Engineer: A lone cysteine sits near the start of our target, a LysR family transcriptional regulator from Gammaproteobacteria, possibly just one domain of it. The binder is a 72-residue minibinder.

The target sequence is MSPPRPCREKAGQAAEVVMVTLAIAEAGSLAGAGRRLGLSHATVIRRLNAIERRLGVGLFERGRAGYAPTAAGEELAATAAEVEAEVLEAERRLAGRDLRLSGSLRLTTTDTL

The starting binder is PSEEEKEVNRQAEELIKEFEEVAKKLSLEERLTVKVVVHIMRIQIKAASLKYKKEGLKEYQEYLEDLRKQLQ

The two are predicted to dock like this:
């Protein structure tokens, strides 16, 4: 008997870090990040603040000059991009298996014969 | 950096190695989560204050223990 997979909390936290950091870095602004994420500007700020508070590290510089990544923010954005690429690659492989099992081969009803 | 901070950084580096070894045995989803955790740890080593490094180290050690239990 296997226990449930540990730490959905950690997976959720990691996903949020990737999603928010990448959106801000790619958009170059909190407003643009909000559009990409389907979130209000205020919500993006709150999520970024929570992430930075949790990490104890500033990821973006805020002020009258606008938003720009810190050195740590640049590094995390680069990692976030790598993780996103791996997720997309994994989704392509999983979708390929699903297609072989279910949908795109409808004309061959079952080929287990 | 202080001697205490140097020791915490060494412990974090060792924990990163343990995560990387465990990750070889994990599902893809969990490996990606571990990859993010490892990178956050590296950023904290470079840029976080000692307080946050210590809190992070404790949290990530607990996560590693959970992953190891999953693999037993």
């Amino acid at each position: 008997m296997s226990p449930p997979r540990p730490c959905r909390e950690k997976a959720g936290q990691a996903a949020e870090v990737v999603m928010v950091t990448l959106a801000i870095a790619e958009a170059g602004s909190l407003a643009g990040a909000g559009r990409r994420l389907g979130l209000s500007h205020a919500t993006v700020i709150r999520r970024l603040n929570a992430i930075e508070r949790r990490l104890g590290v500033g990821l973006f510089e805020r002020g009258r000059a606008g938003y720009a990544p810190t050195a740590a923010g640049e590094e995390l954005a680069a990692t976030a991009a790598e993780v996103e690429a791996e997720v997309l690659e994994a989704e392509r492989r999983l979708a390929g298996r699903d297609l072989r099992l279910s949908g795109s081969l409808r004309l061959t009803t079952t080929d287990t014969l | 950096p202080s001697e205490e901070e140097k020791e915490v950084n060494r412990q974090a580096e060792e924990l990163i190695k343990e995560f990387e070894e465990v990750a070889k045995k994990l599902s893809l989803e969990e490996r990606l989560t571990v990859k993010v955790v490892v990178h956050i740890m590296r950023i904290q080593i470079k840029a976080a204050s000692l307080k946050y490094k210590k809190e992070g180290l404790k949290e990530y050690q607990e996560y590693l223990e959970d992953l190891r239990k999953q693999l037993q």

How does it meet the target?

Analyst: Its third helix lies by that cysteine, C7, while its second runs along a mostly helical surface of nonpolar residues and glutamates. All structures and binding outcomes here are computed, and none has been measured.

Engineer: What does V to S at position 36, in the binder's second helix, do?

Analyst: Predicted binding is much weaker. V36 rests against the target's A14, V18 and V83, and with serine no reliable pose emerges. A small polar group probably suits that greasy patch poorly.

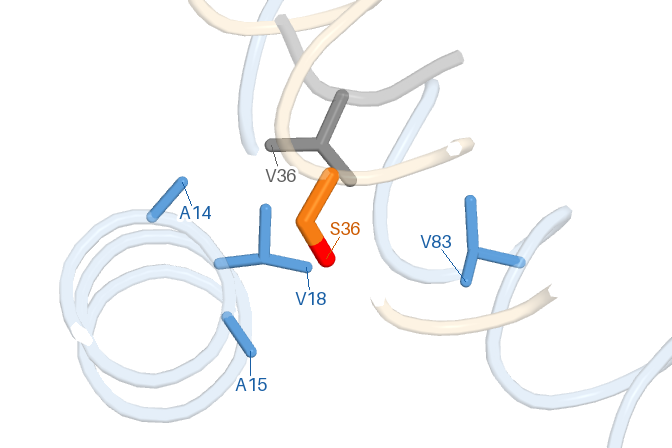
V to S at position 36 near A14, A15, V18 and V83, with the old side chain gray, the new one orange and target residues blue. Each close-up shows one of several predicted models, with close polar atoms joined by dashes; only those that persist from model to model count as bonds in the text.

Engineer: And E to N at position 59, in the third helix?

Analyst: That design is also predicted to bind far more weakly. E59 forms salt bridges with the target's K10 and R54, whereas the asparagine version finds no dependable placement. Asparagine drops the charge and is a poor helix former, but this result cannot separate those effects.

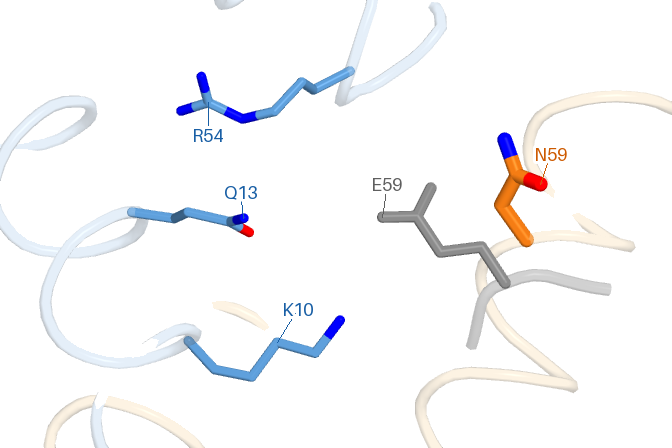
E to N at position 59, with the target's K10, Q13 and R54.

Engineer: What about E to K at position 59?

Analyst: Again, predicted binding is much weaker. The complex is too uncertain to read contacts from, but lysine puts a positive charge where glutamate faces the target's K10 and R54, so repulsion is plausible.

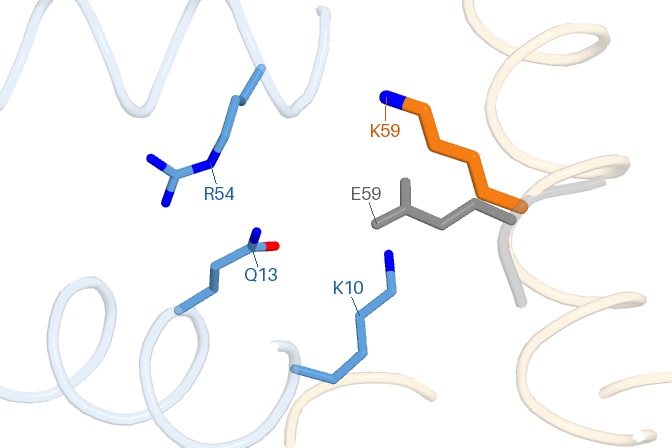
E to K at position 59, beside the target's K10, Q13 and R54.

Engineer: How does Y to I at position 63 fare?

Analyst: It weakens predicted binding sharply. Y63, on the third helix, lies against the target's C7 and K10, and isoleucine leaves the pose unresolved. A broad ring may cover the cysteine and the lysine's hydrocarbon stem in a way a shorter, branched side chain cannot.

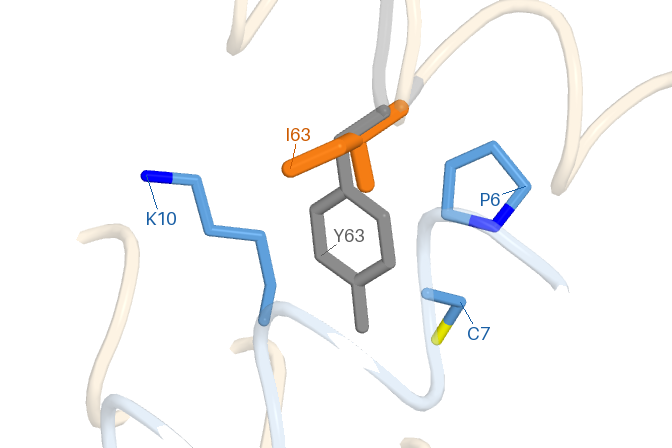
Y to I at position 63, with the target's P6, C7 and K10.

Engineer: Near the binder's end, what comes of Q to A at position 70?

Analyst: Predicted binding is about the same. Q70 touches the target's P6, while alanine makes no lasting contact, so that interaction seems dispensable. The starting sequence remains the working design.

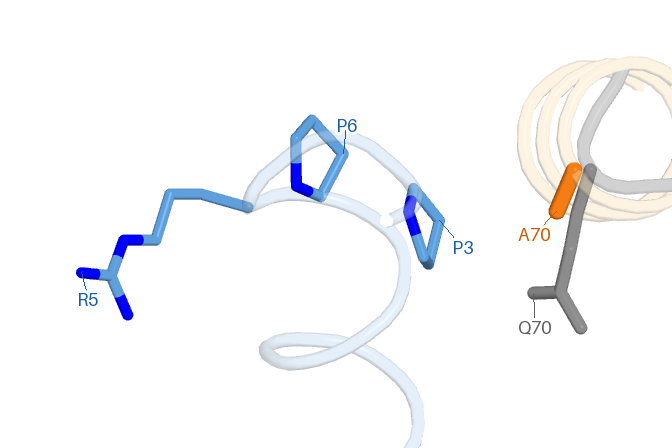
Q to A at position 70, near the target's P3, R5 and P6.

Engineer: Back in the second helix, what about K to Q at position 35?

Analyst: Predicted binding is much stronger, and this becomes the working design. K35 forms salt bridges with the target's E82 and E86 and leans on V83; glutamine simply hydrogen-bonds to E82. The binder's L32 now reaches V83, while its L28 leaves A90. A neutral side chain may be easier to bury beside V83, since salt bridges do not always repay the cost of stripping water from a charge.

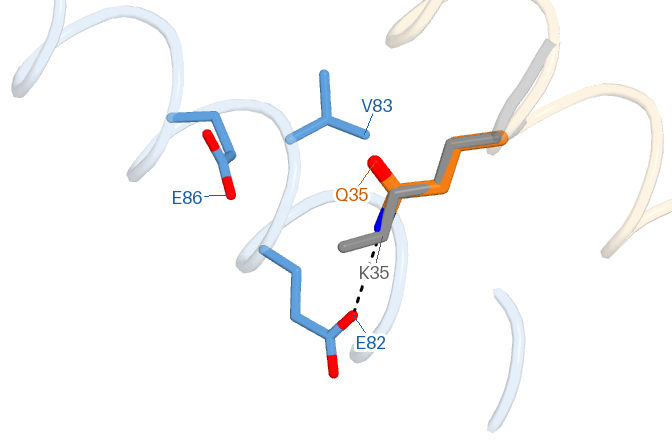
K to Q at position 35, with the target's E82, V83 and E86.

Engineer: With Q35 in place, what does L to M at position 67 do?

Analyst: The design has far weaker predicted binding. In the working design, L67 on the third helix sits against the target's C7. Methionine only grazes it, the pose shifts, and the binder's Q70 loses C7 as well. The longer, more flexible side chain may disturb how this helix seats.

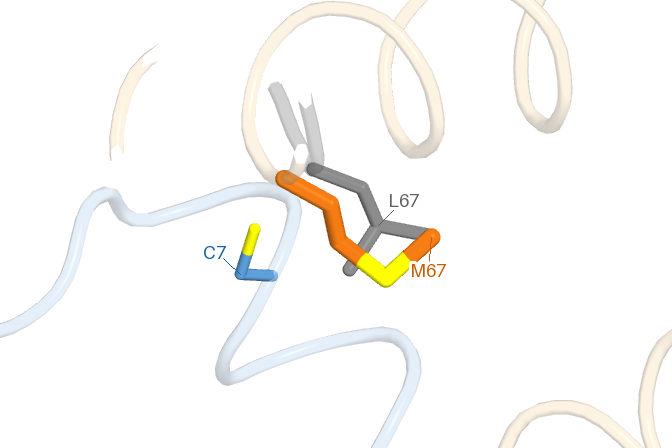
L to M at position 67, beside the target's C7.

Engineer: And Y to H at position 52, early in the third helix?

Analyst: Predicted binding is stronger, so H52 joins the working design. Like tyrosine, histidine lies against the target's L55 and G56, but it adds a hydrogen bond to the backbone of R53. The smaller ring seems to place a nitrogen within bonding reach without giving up the packing.

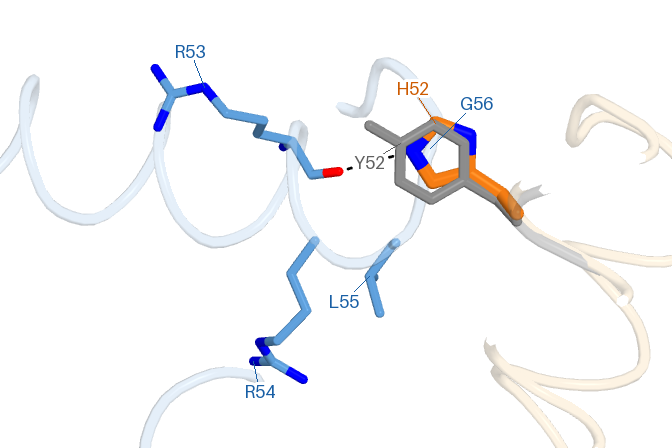
Y to H at position 52, with the target's R53, R54, L55 and G56.

Engineer: What happens with H to S at position 39, midway along the second helix?

Analyst: This gives stronger predicted binding, and S39 is carried forward. H39 touches the target's E75, L76 and T79, hydrogen-bonding to T79 and the E75 backbone. Serine keeps only the bond and packing with T79, while the binder's I43 picks up E75. Perhaps the rigid ring is an awkward fit despite its wider reach.

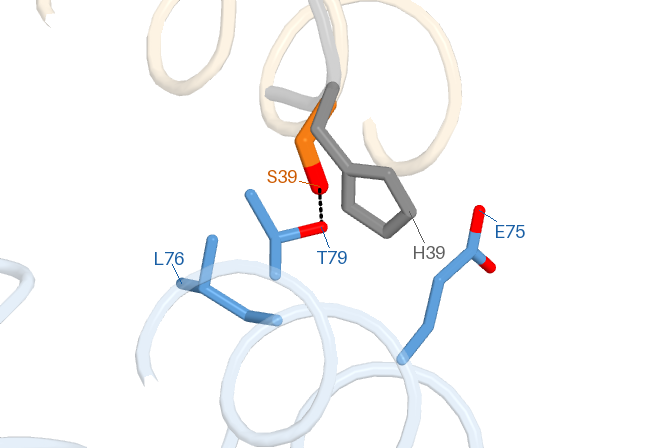
H to S at position 39, with the target's E75, L76 and T79.

Engineer: From there, what about S to Q at position 39?

Analyst: There is no real change in predicted binding, so S39 stays. Glutamine hydrogen-bonds to the target's E75 and T79 and touches L76 too. A longer, flexible side chain evidently fits, but its extra contacts bring no gain over serine's hold on T79.

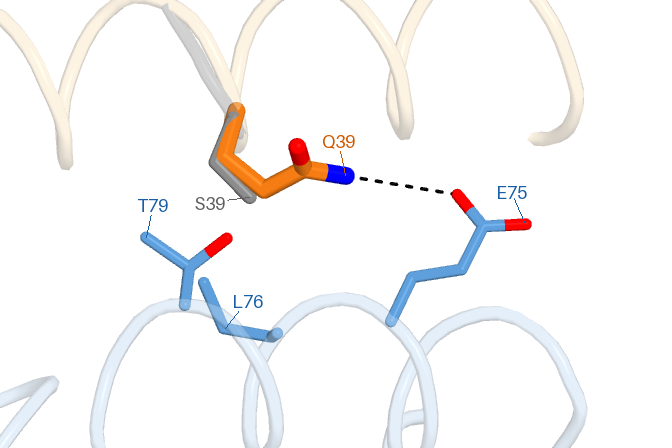
S to Q at position 39, beside the target's E75, L76 and T79.

Engineer: In the loop before the second helix, what does S to P at position 27 do?

Analyst: Predicted binding holds level. Neither residue engages the target steadily. Some contacts change elsewhere, including loss of the salt bridge from the binder's R31 to the target's E86, without net effect. Proline is not kept.

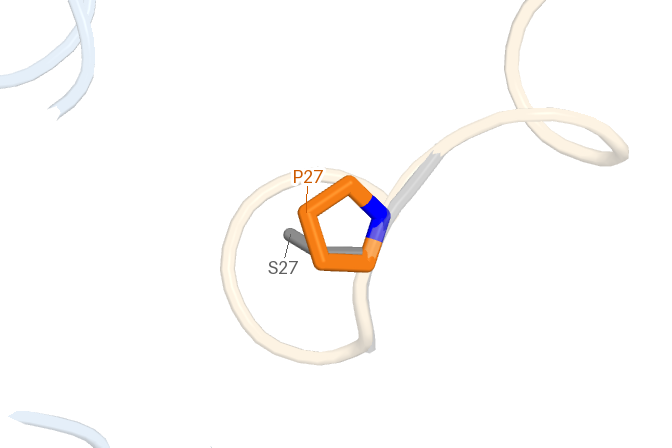
S to P at position 27, with no target residue close enough to draw.

Engineer: And E to V at position 29?

Analyst: It leaves predicted binding much as it is, and E29 stays. This spot early in the second helix has no stable target contact with either residue. The binder's V37 takes over from its Y60 against the target's K10, apparently an even trade.

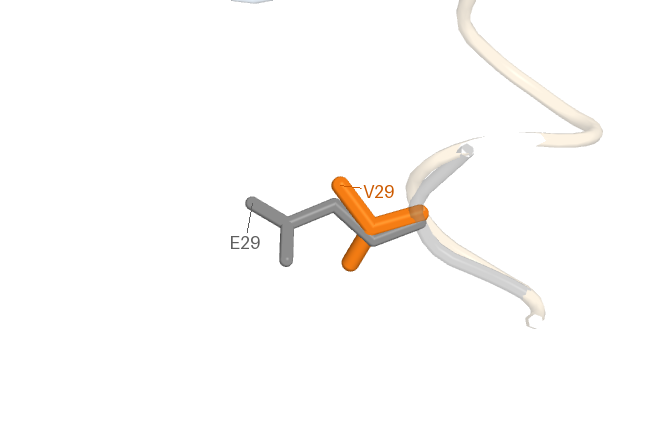
E to V at position 29, with no target residue near enough to show.

Engineer: How about L to I at position 67?

Analyst: Predicted binding is essentially unchanged, so leucine remains. Isoleucine only skims the target's C7, and the binder's D66 loses C7 too, although its E59 regains a salt bridge to R54. Methionine also has little contact with C7, so that loss alone cannot explain its result; the shifted pose is a likelier cause.

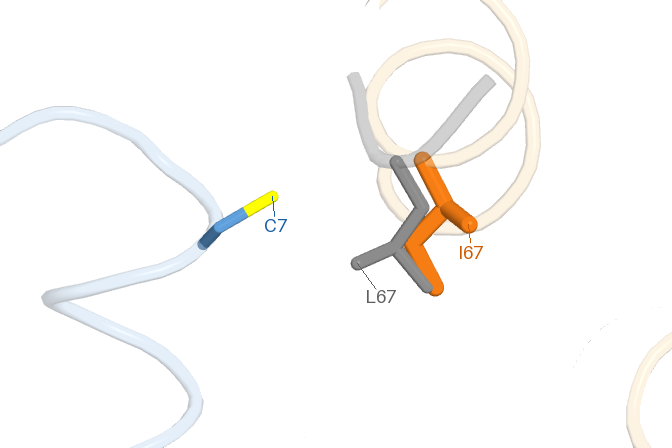
L to I at position 67, next to the target's C7.

Engineer: What does A to L at position 47, late in the second helix, give?

Analyst: Much weaker predicted binding. A47 nestles against the target's V57, whereas leucine meets L55 and L76 in a different pose. The original arrangement probably lacks room for it, even though the surroundings are nonpolar.

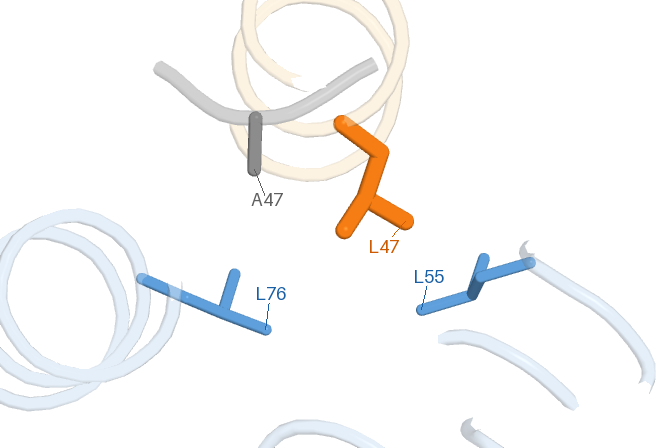
A to L at position 47, with the old binder laid onto the new pose and the target's L55 and L76 drawn.

Engineer: And E to D at position 62, in the third helix?

Analyst: Predicted binding hardly moves. E62 just brushes the target's P6, and the shorter aspartate has no steady contact, so little seems at stake. The working design keeps glutamate.

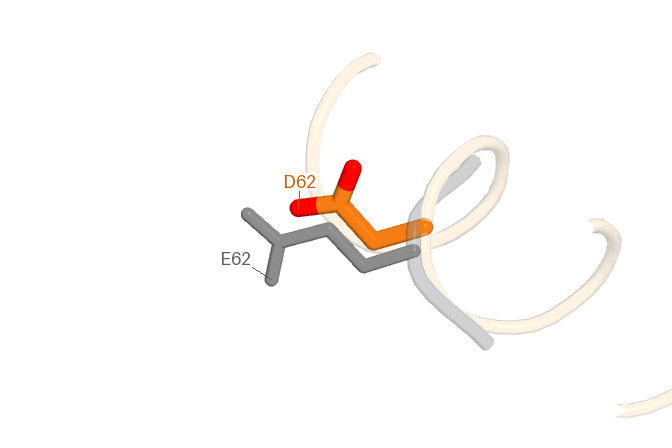
E to D at position 62, with no target residue close enough to draw.

Engineer: What about I to V at position 43?

Analyst: The two designs are comparable in predicted binding, and I43 stays. From the second helix, either side chain touches the target's V57, A72, E75 and L76. With valine, the binder's V36 gains V18 and its A47 loses V57. This mostly nonpolar patch appears to accept either branched residue.

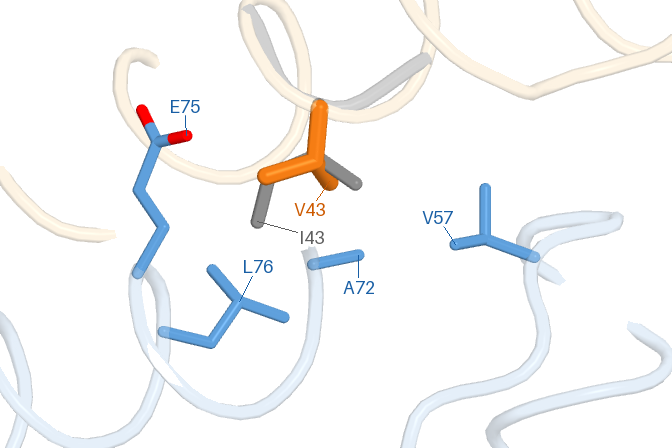
I to V at position 43, among the target's V57, A72, E75 and L76.

Engineer: Returning to the loop, what does S to D at position 27 do?

Analyst: It makes no appreciable difference to predicted binding and is not adopted. Like serine and proline, aspartate has no persistent contact with the target, so its charge presumably has little to act on.

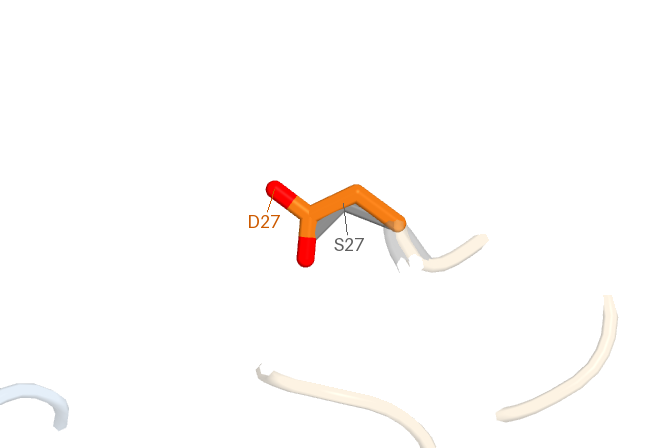
S to D at position 27, with no target residue near enough to show.

Engineer: And R to I at position 31, in the second helix?

Analyst: Predicted binding stays about even, so R31 remains. Isoleucine gives up arginine's salt bridge to the target's E86 and finds no partner, and the binder's Q35 loses its bond to E82. Neither link looks essential, which suggests the earlier gain at position 35 owes more to replacing lysine than to that bond.

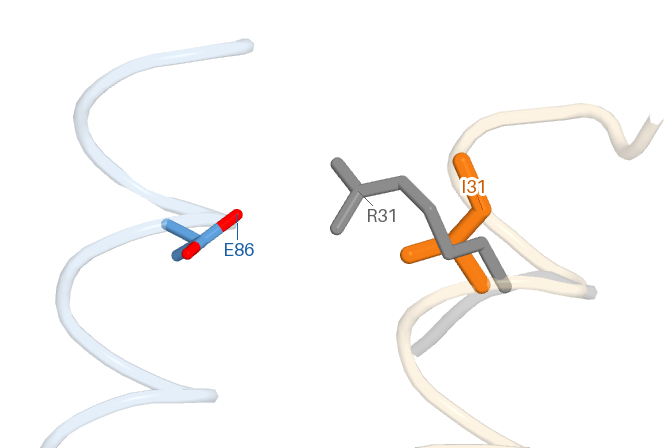
R to I at position 31, beside the target's E86.

Engineer: What comes of E to A at position 59?

Analyst: Predicted binding is about the same, and E59 stays. Glutamate's salt bridge to the target's K10 gives way to a faint touch from alanine, so the negative charge is not required here. Lysine's repulsion and asparagine's poor helix formation could explain their results, as alanine has neither drawback. But those substitutions are in the starting design, which may depend more on E59.

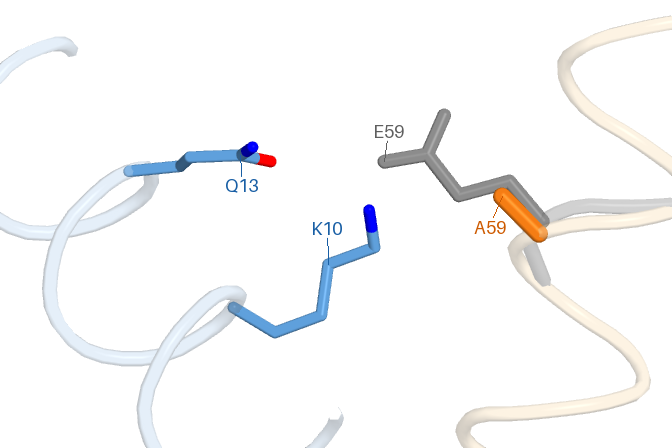
E to A at position 59, with the target's K10 and Q13.

Engineer: Which design is best overall?

Analyst: The one combining K to Q at position 35, H to S at position 39 and Y to H at position 52. Its predicted binding is much stronger than the starting design's, and its interface is modelled with confidence.

Its sequence is PSEEEKEVNRQAEELIKEFEEVAKKLSLEERLTVQVVVSIMRIQIKAASLKHKKEGLKEYQEYLEDLRKQLQ

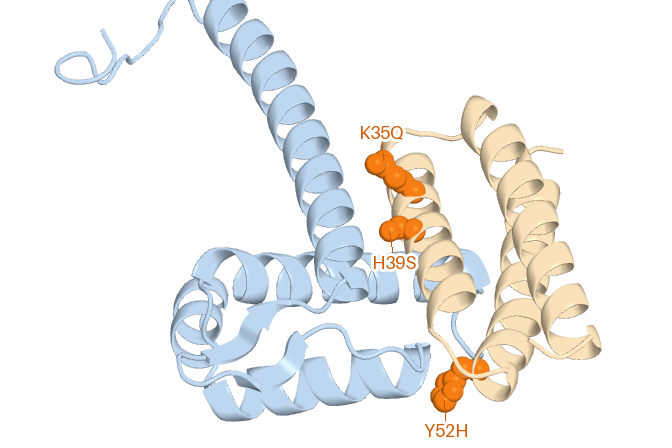
The whole final complex, with the target pale blue, the binder pale orange and side chains that differ from the start as orange spheres.

Engineer: So what does this target want from a binder?

Analyst: The predictions favor a closely fitting, nonpolar face on the binder's second helix: valine at 36 against the target's A14, isoleucine or valine at 43 by V57 and L76, and a small alanine at 47. Beside that face they favor neutral polar residues, with glutamine at 35 near the target's E82 and serine or glutamine at 39 bonding to T79. On the third helix, they favor histidine at 52 for the target's R53 backbone, tyrosine at 63 over C7 and K10, and leucine or isoleucine at 67.

The binder's L32, T33, I40, Q44, K46 and D66 also make contacts, but no substitution tests them. Positions 27, 29, 31, 62 and 70 tolerate the changes tried, and 59 takes glutamate or, in the improved design, alanine. The predictions argue against serine at 36, bulk at 47, isoleucine at 63, methionine at 67, and lysine or asparagine at 59.